# Shaping a nanobody against a viral glutaredoxin

The surface this nanobody covers runs across several β-strands, the loops beside them and part of a helix, mixing nonpolar side chains with charged ones. It belongs to a glutaredoxin from unclassified Kyanoviridae, and the sequence here may be one domain of that protein.

Target sequence: MKVFTVYSKNGCPYCTKVVSALQLAELQYVELKLDRDFDKNQFYADFGQGSTFPQVSVDGKTIGGCMETVKYLKENKLV

Starting nanobody (a VHH of 123 residues): QVQLQESGGGLVQAGGSLRLSCTASGRISRTYSMGWFRQAPGKDREFVAAIIWAAGITDNAGSVKGRFTISRDNAKNTVYLQMNSLKPEDTAVYYCAAKRLVRGITPENIDYWGQGTQVTVSS

Backbone model:
């Protein structure tokens, strides 16, 4: 299943950019929001202390933030 | 803490249909997926289908695509597996499973397992 999961927060320009890239590529995604869907404790438990937003996973594997996701899309010919 | 309870297994003739249910006790968060694995005798557990709880987005293994449909009922904390056009090779113990979305859909990454329900498809 090719479903991208975006761990996002309000006021995050790179979060907006990565969601826009997924929308334009017409890919399936779910956007989860800090303090709506998870808290910082859950975020750091999942991604490690010091992690920043966004965090993106696909097929249950974390691929990174906005730039890593754009690179992933290009390398896998999804754009 | 989540406990998963399967039901709906049994014996069915080839070409028939069966519907499995899995009810979660406790709260399933929006960061979870739920799904089904199966294990035939002498084989490893294999992925069957999953649903992302927050979005209702589903996935099926290639071997069951078009025949099995996973769905959910949020009010009952229940996922269903509708199995149509059953074949003898679908015979297995079917396990309900739940995992955090950040983790892959493999047996090693499942956070909660049900006890399993036997499905037997006869010729």
């Amino acid at each position: 299943m090719k479903v991208f999961t975006v761990y996002s927060k309000n006021g995050c320009p790179y979060c907006t950019k990565v969601v826009s890239a997924l929308q334009l590529a017409e890919l399936q995604y779910v956007e989860l929001k800090l303090d709506r869907d998870f808290d910082k404790n859950q975020f750091y438990a999942d991604f490690g202390q010091g992690s920043t937003f966004p965090q993106v996973s696909v097929d249950g594997k974390t691929i990174g933030g906005c730039m890593e996701t754009v690179k992933y899309l290009k390398e896998n010919k999804l754009v | 803490q989540v406990q998963l309870q399967e039901s709906g297994g049994g014996l069915v003739q080839a070409g028939g249909s069966l519907r499995l249910s899995c009810t979660a006790s406790g709260r399933i968060s929006r960061t979870y997926s739920m799904g089904w694995f199966r294990q035939a005798p002498g084989k490893d557990r294999e992925f069957v289908a999953a649903i992302i709880w927050a979005a209702g987005i589903t996935d099926n293994a290639g071997s069951v695509k078009g025949r099995f449909t996973i769905s959910r009922d949020n009010a009952k904390n229940t996922v269903y597996l509708q199995m149509n056009s059953l074949k003898p090779e679908d015979t297995a113990v079917y396990y309900c499973a739940a995992k955090r979305l950040v983790r892959g859909i493999t047996p090693e990454n499942i956070d909660y397992w049900g006890q399993g329900t036997q499905v037997t498809v006869s010729s």

Every structure and binding effect described here is computed, and none is measured. Residues are numbered sequentially along each chain, without an antibody numbering scheme. Each design makes one substitution in the working design, the best nanobody so far, and is compared with it. A substitution is carried forward only if it improves the prediction.

## CDR1 and the edges of the site

If the Thr31Ile variant were made, would it lose its grip on the target? Yes, its predicted grip loosens sharply. The binder's Thr31, in CDR1, only grazes the target's Leu32, Asp37 and Phe38, and with isoleucine the model finds no reliable pose. Trading a hydroxyl for more hydrocarbon may be a poor fit beside an aspartate.

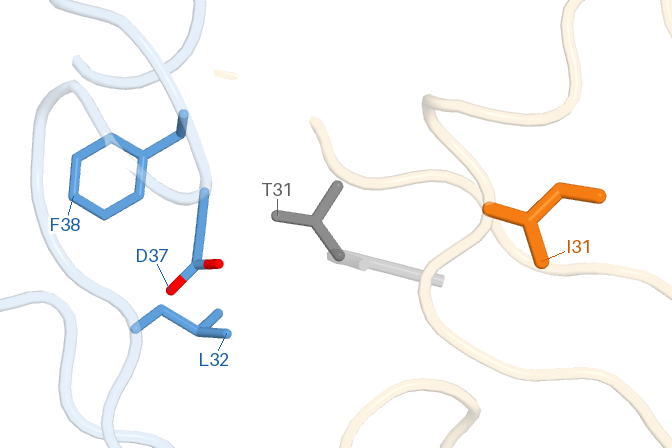
Thr31Ile laid onto the earlier design's pose, with the old side chain in gray, the new one in orange and the target's Leu32, Asp37 and Phe38 in blue. Here and below, any dashes link polar atoms that lie close in one sampled model; the text counts only contacts that most of the models share.

How does binding shift, if at all, with Arg30Asn? It shifts downward in the prediction. Arg30, also in CDR1, rests against the target's Asp37 and forms a salt bridge with it, despite the like charge of the target's Arg36 nearby. Asparagine is shorter and neutral, so it cannot supply that bridge, and the pose becomes uncertain.

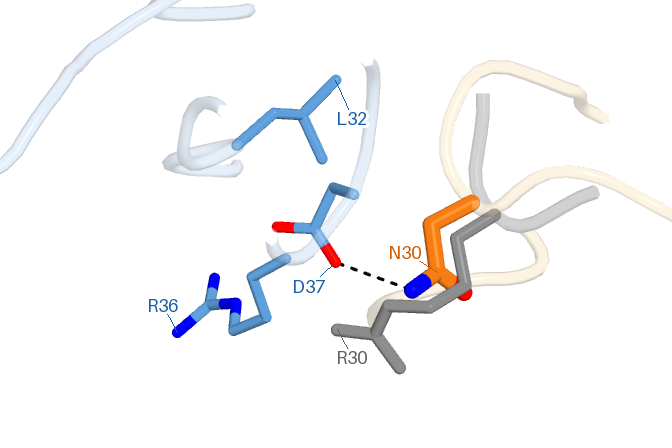
Arg30Asn beside the target's Leu32, Arg36 and Asp37.

Does Gly104Met hold onto the target as well as the working design? No, it is predicted to hold on far less well. Gly104, in CDR3, makes a backbone-to-backbone hydrogen bond with the target's Gly60, while the methionine variant has no dependable placement. Such a close approach of main chains probably leaves little room for a side chain.

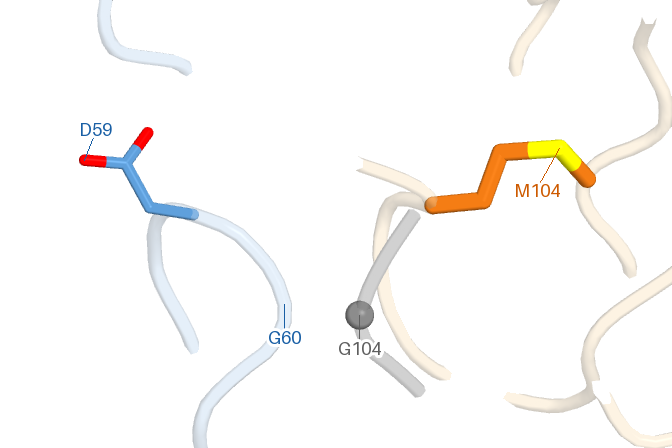
Gly104Met with the target's Asp59 and Gly60.

Would ordering Arg30Gln give you a better binder? No, the model expects a worse one. Glutamine reaches farther than asparagine, but it too lacks the charge that pairs arginine with the target's Asp37, and again no clear pose emerges. A longer polar side chain does not appear to be enough.

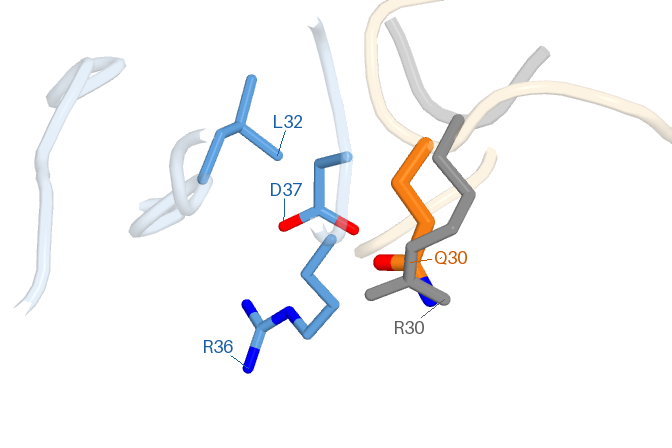
Arg30Gln near the target's Leu32, Arg36 and Asp37.

## Val3, Tyr7 and the target's aspartates

Would Ile52Ser loosen the nanobody's grip? Yes, the computed grip is much weaker. Ile52, in CDR2, lies against the target's Val3, one hydrocarbon side chain on another. Small, polar serine would offer little to that surface, which may be why the variant cannot be placed with confidence.

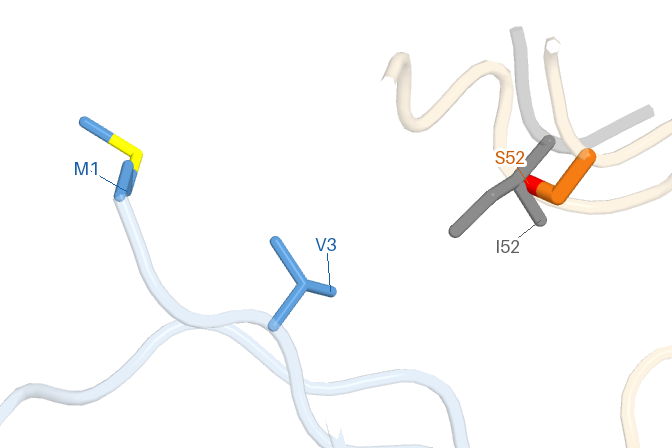
Ile52Ser with the target's Met1 and Val3.

Which way does binding move with Val102Asn? Upward, according to the model, and this becomes the working design. Val102, in CDR3, sits against the target's Asp46 and Phe47, and its backbone hydrogen-bonds to the target's Tyr7. Asparagine keeps all of this and also presses against Tyr7.

Elsewhere, the binder's Thr31 settles onto the target's Leu32, its Leu101 meets the target's Thr5, and its Arg103 gains a main-chain hydrogen bond with the target's Gly60. The benefit may therefore come from better seating of the whole nanobody.

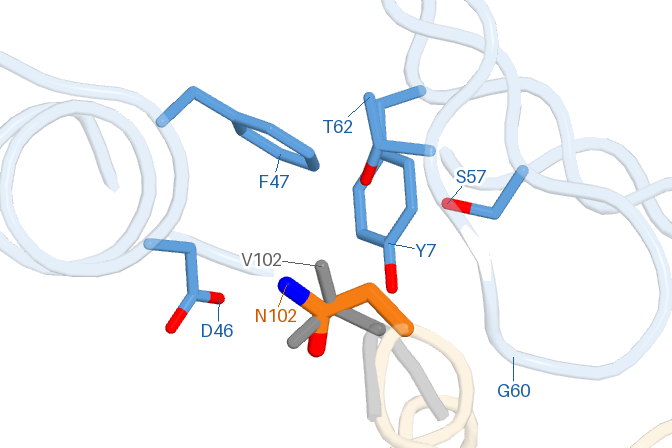
Val102Asn among the target's Tyr7, Asp46 and Phe47.

Does Arg30Trp hold on as well as before? No, its modelled hold is far weaker. Arginine's salt bridge to the target's Asp37 gives way to a bulky, neutral ring, and the pose is no longer trustworthy. All three uncharged replacements fare badly, suggesting that charge matters here and that tryptophan's bulk adds a further cost.

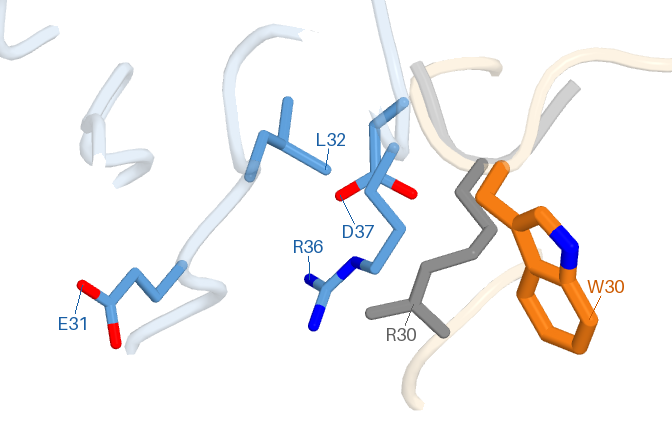
Arg30Trp laid onto the earlier design's pose, near the target's Glu31, Arg36 and Asp37.

Is Arg100His worth ordering as an improvement? No, it is predicted to be a much worse binder. Arg100, in CDR3, forms a salt bridge with Asp46 on the target's helix, and with histidine the model settles on no convincing arrangement. Being shorter and mostly uncharged at neutral pH, histidine is probably a poor partner for that carboxylate.

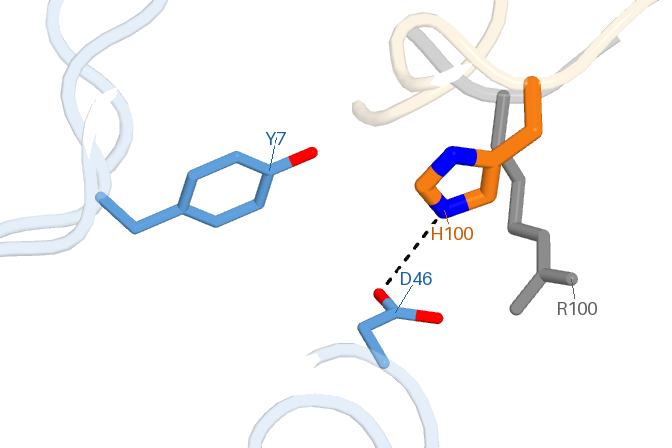
Arg100His with the target's Tyr7 and Asp46.

## CDR2 and the target's Gly60 loop

If Ile52His were made, would the grip slacken? Yes, and by a wide margin in the prediction. Where the binder's isoleucine leans on the target's Val3, histidine leans on the target's Val30. It still finds a contact, but a wider, polar ring seems ill suited to the space by these valines.

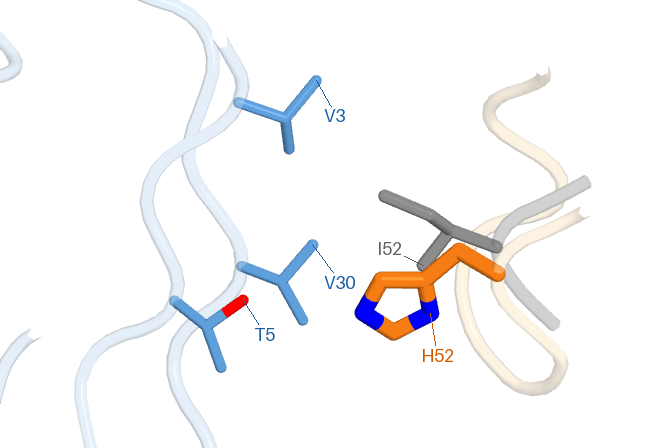
Ile52His beside the target's Val3, Thr5 and Val30.

What happens to binding with Ile57Gln? Computed binding goes down. In the working design, Ile57 of CDR2 touches the target's Val3 and Gln28, whereas glutamine keeps only the contact with Val3. The flexible, polar side chain apparently covers this patch less well.

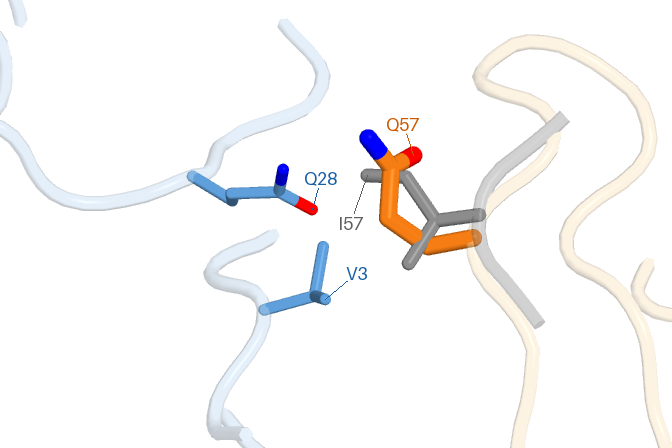
Ile57Gln with the target's Val3 and Gln28.

Can Gly104Asn hold the target as firmly as the working design does? No, the model has it holding less firmly. Glycine's main-chain hydrogen bond to the target's Gly60 disappears, and asparagine merely brushes the target's Asp59, Gly60 and Lys61. The binder's Asn102 also loses its backbone bond to the target's Tyr7, so adding a side chain here seems to disturb the neighboring stretch of CDR3.

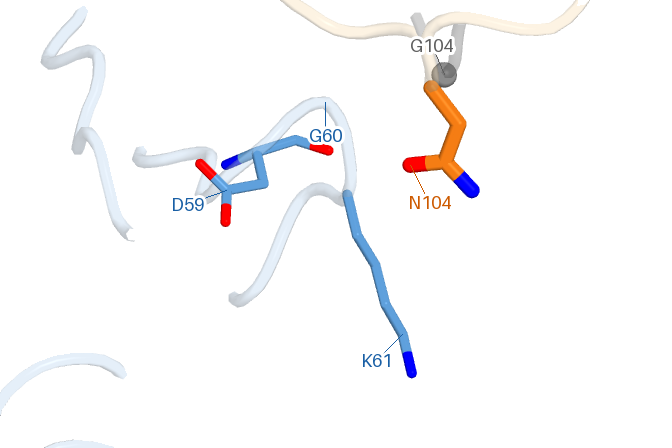
Gly104Asn against the target's Asp59, Gly60 and Lys61.

Would an order for Ile57Tyr get you a better binder? Yes, a better one by prediction, and the substitution joins Val102Asn in the working design. Tyrosine keeps isoleucine's contacts with the target's Val3 and Gln28 and extends to the target's Val30. Its broad ring plausibly covers more of this partly nonpolar patch than either isoleucine or glutamine can.

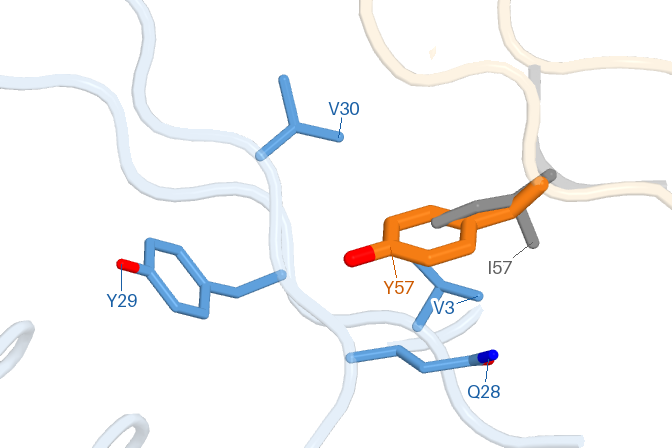
Ile57Tyr with the target's Val3, Gln28, Tyr29 and Val30.

Would the nanobody lose grip with Arg103Tyr? Yes, it is expected to lose a great deal. By this stage Arg103, in CDR3, has only a glancing contact with the target's Gly60, yet tyrosine leaves the complex without a credible pose. So faint a contact does not explain so large a loss.

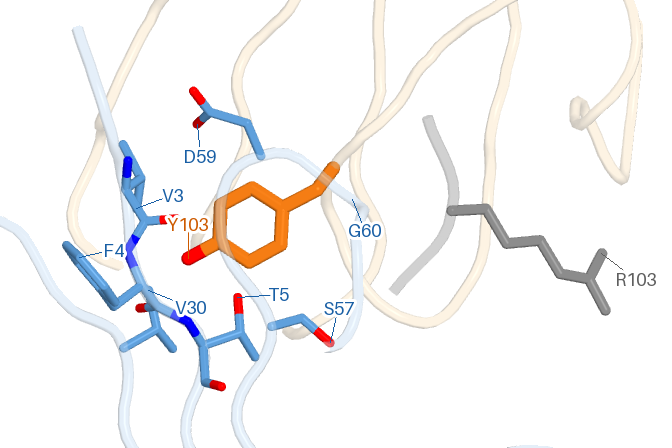
Arg103Tyr laid onto the earlier design's pose, with the target's Val3, Thr5, Asp59 and Gly60 among the residues drawn.

## The strand face and its rim

How does binding respond to Leu101Thr? It falls steeply in the model. Leucine and threonine at this CDR3 position both contact the target's Thr5, and the variant even gains a salt bridge from the binder's Arg103 to the target's Asp46. The contacts alone do not account for the drop, though the smaller, more polar threonine may fill the space less well.

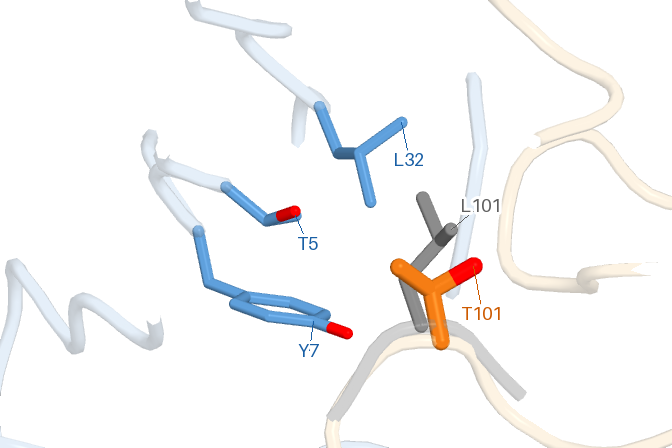
Leu101Thr near the target's Thr5, Tyr7 and Leu32.

Does Ile52Val still hold on as well as before? Yes, it is predicted to hold on even better, and the working design now carries Ile52Val/Ile57Tyr/Val102Asn. Isoleucine presses on the target's Val3, while the shorter valine only skims the target's Val3 and Val30. Meanwhile the binder's Tyr57 gains a hydrogen bond to the backbone of the target's Tyr29.

Trimming one carbon may let CDR2 settle more favorably. Unlike serine or histidine, valine also keeps the position nonpolar.

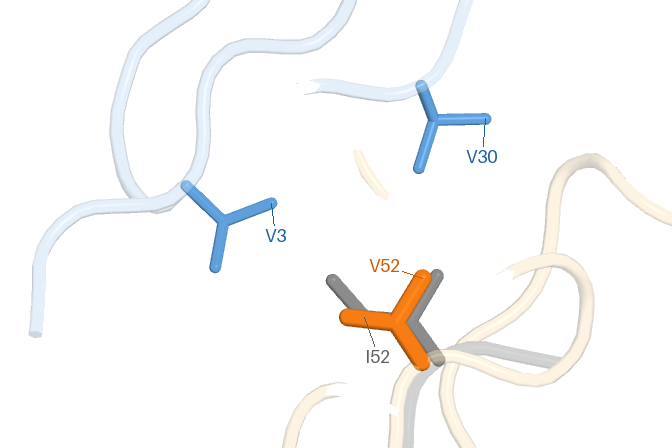
Ile52Val beside the target's Val3 and Val30.

Would ordering Asn102Leu buy you a better binder? No, the prediction is for a roughly equivalent one, so asparagine stays. Both side chains lie against the target's Tyr7 and Phe47. Leucine adds contact with the target's Asp46, but the backbone bond to Tyr7 goes, as does the contact between the binder's Leu101 and the target's Thr5. These gains and losses may roughly cancel.

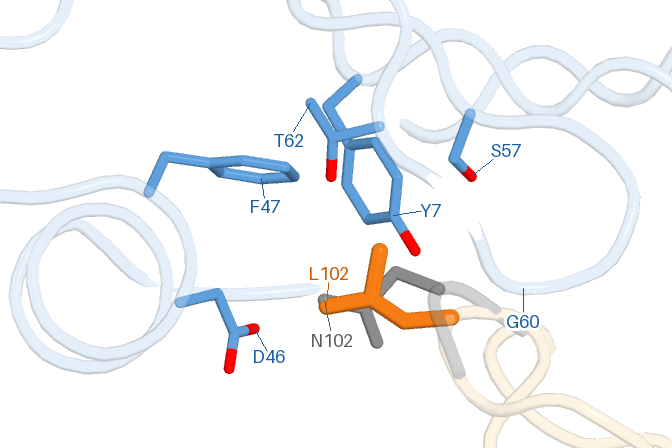
Asn102Leu among the target's Tyr7, Asp46 and Phe47.

If Leu101Phe were made, would its grip suffer? Yes, the modelled grip weakens greatly. Leucine rests on the target's Thr5, but with phenylalanine the nanobody's position is in doubt. Since a smaller and a larger residue both do badly, this spot seems to call for something close to leucine in size and shape.

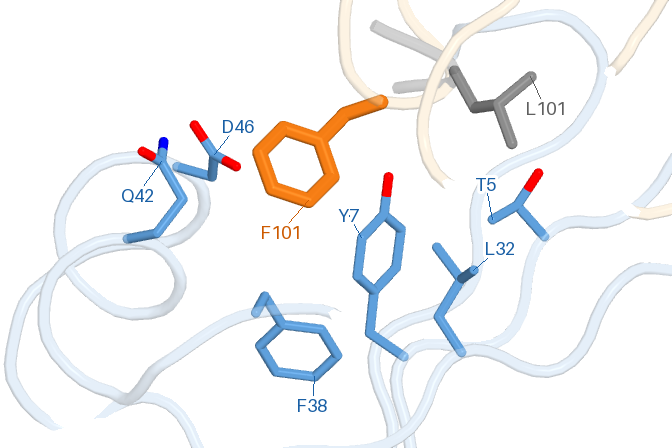
Leu101Phe laid onto the earlier design's pose, with the target's Thr5, Tyr7, Leu32 and Phe38 among the residues drawn.

Does binding shift with Ser29Phe? Yes, the computed shift is downward. Ser29, in CDR1, lightly touches the target's Asp37, and phenylalanine finds no lasting contact at all. A salt bridge appears between the binder's Arg103 and the target's Asp46 without rescuing the design. The large nonpolar ring may be left exposed, though the contacts give no firm reason for the loss.

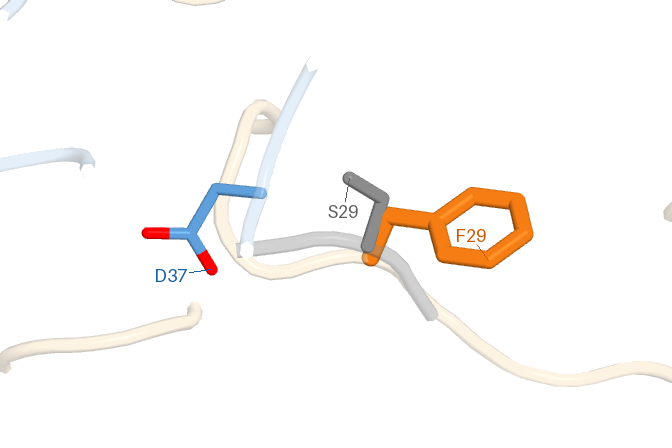
Ser29Phe beside the target's Asp37.

With Asn102Val, which restores the starting residue, does the nanobody hold on as well as before? No, its predicted hold is far poorer. Valine keeps asparagine's contacts with the target's Tyr7 and Phe47 and adds one with Asp46, but lacks the backbone bond to Tyr7.

Leucine loses that same bond at no clear cost, so the bond alone cannot be the explanation. Shape is a likelier one: asparagine and leucine both branch one carbon farther from the backbone than valine does, which may suit this pocket.

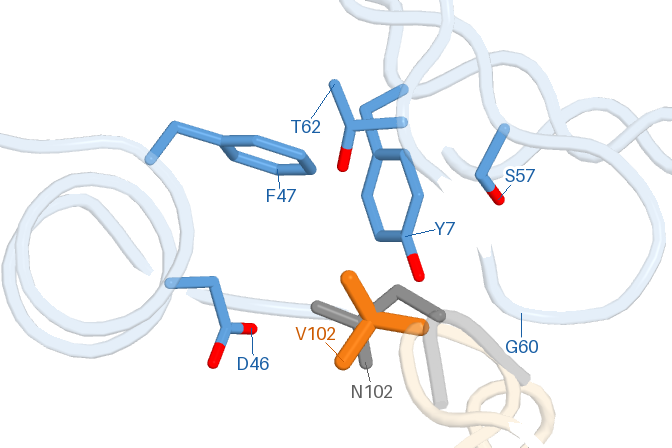
Asn102Val with the target's Tyr7, Asp46 and Phe47.

## The whole interface

The best design overall is Ile52Val/Ile57Tyr/Val102Asn. It is predicted to bind far better than the starting nanobody, and its interface is modelled with confidence.

Final sequence: QVQLQESGGGLVQAGGSLRLSCTASGRISRTYSMGWFRQAPGKDREFVAAIVWAAGYTDNAGSVKGRFTISRDNAKNTVYLQMNSLKPEDTAVYYCAAKRLNRGITPENIDYWGQGTQVTVSS

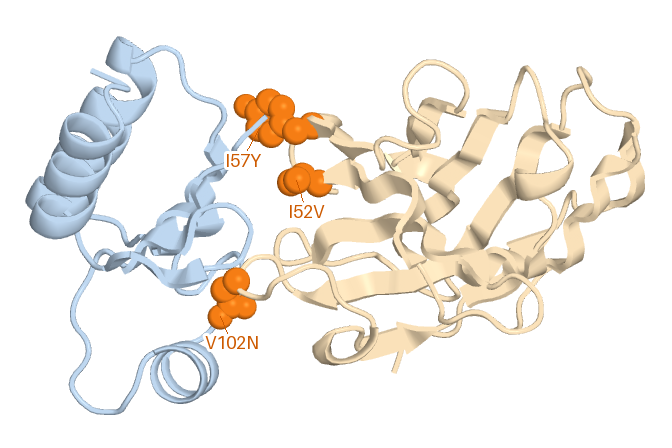
The whole final complex, with the target in pale blue, the binder in pale orange and the side chains that differ from the start as orange spheres.

The predictions favor a binder that meets the target's Asp37 and Asp46 with long, positive side chains, supplied here by Arg30 and Arg100. The binder's Arg30 also hydrogen-bonds to the backbone of the target's Glu31, and its Thr31 fits against the target's Leu32 and Asp37.

Along the strands, the model prefers tyrosine at binder position 57, spanning the target's Val3, Gln28, Tyr29 and Val30, with a compact, nonpolar valine nearby at binder position 52. In CDR3 it favors leucine at 101 against the target's Thr5, and asparagine or leucine at 102 against the target's Tyr7 and Phe47.

The predictions argue against removing the charge at binder positions 30 or 100, putting polar residues at 52, resizing Leu101 or returning to valine at 102. They also favor keeping Gly104 free of a side chain, and avoiding bulky hydrophobic or aromatic replacements for Ser29, Thr31 and Arg103, even where the original residue seems to touch the target only lightly.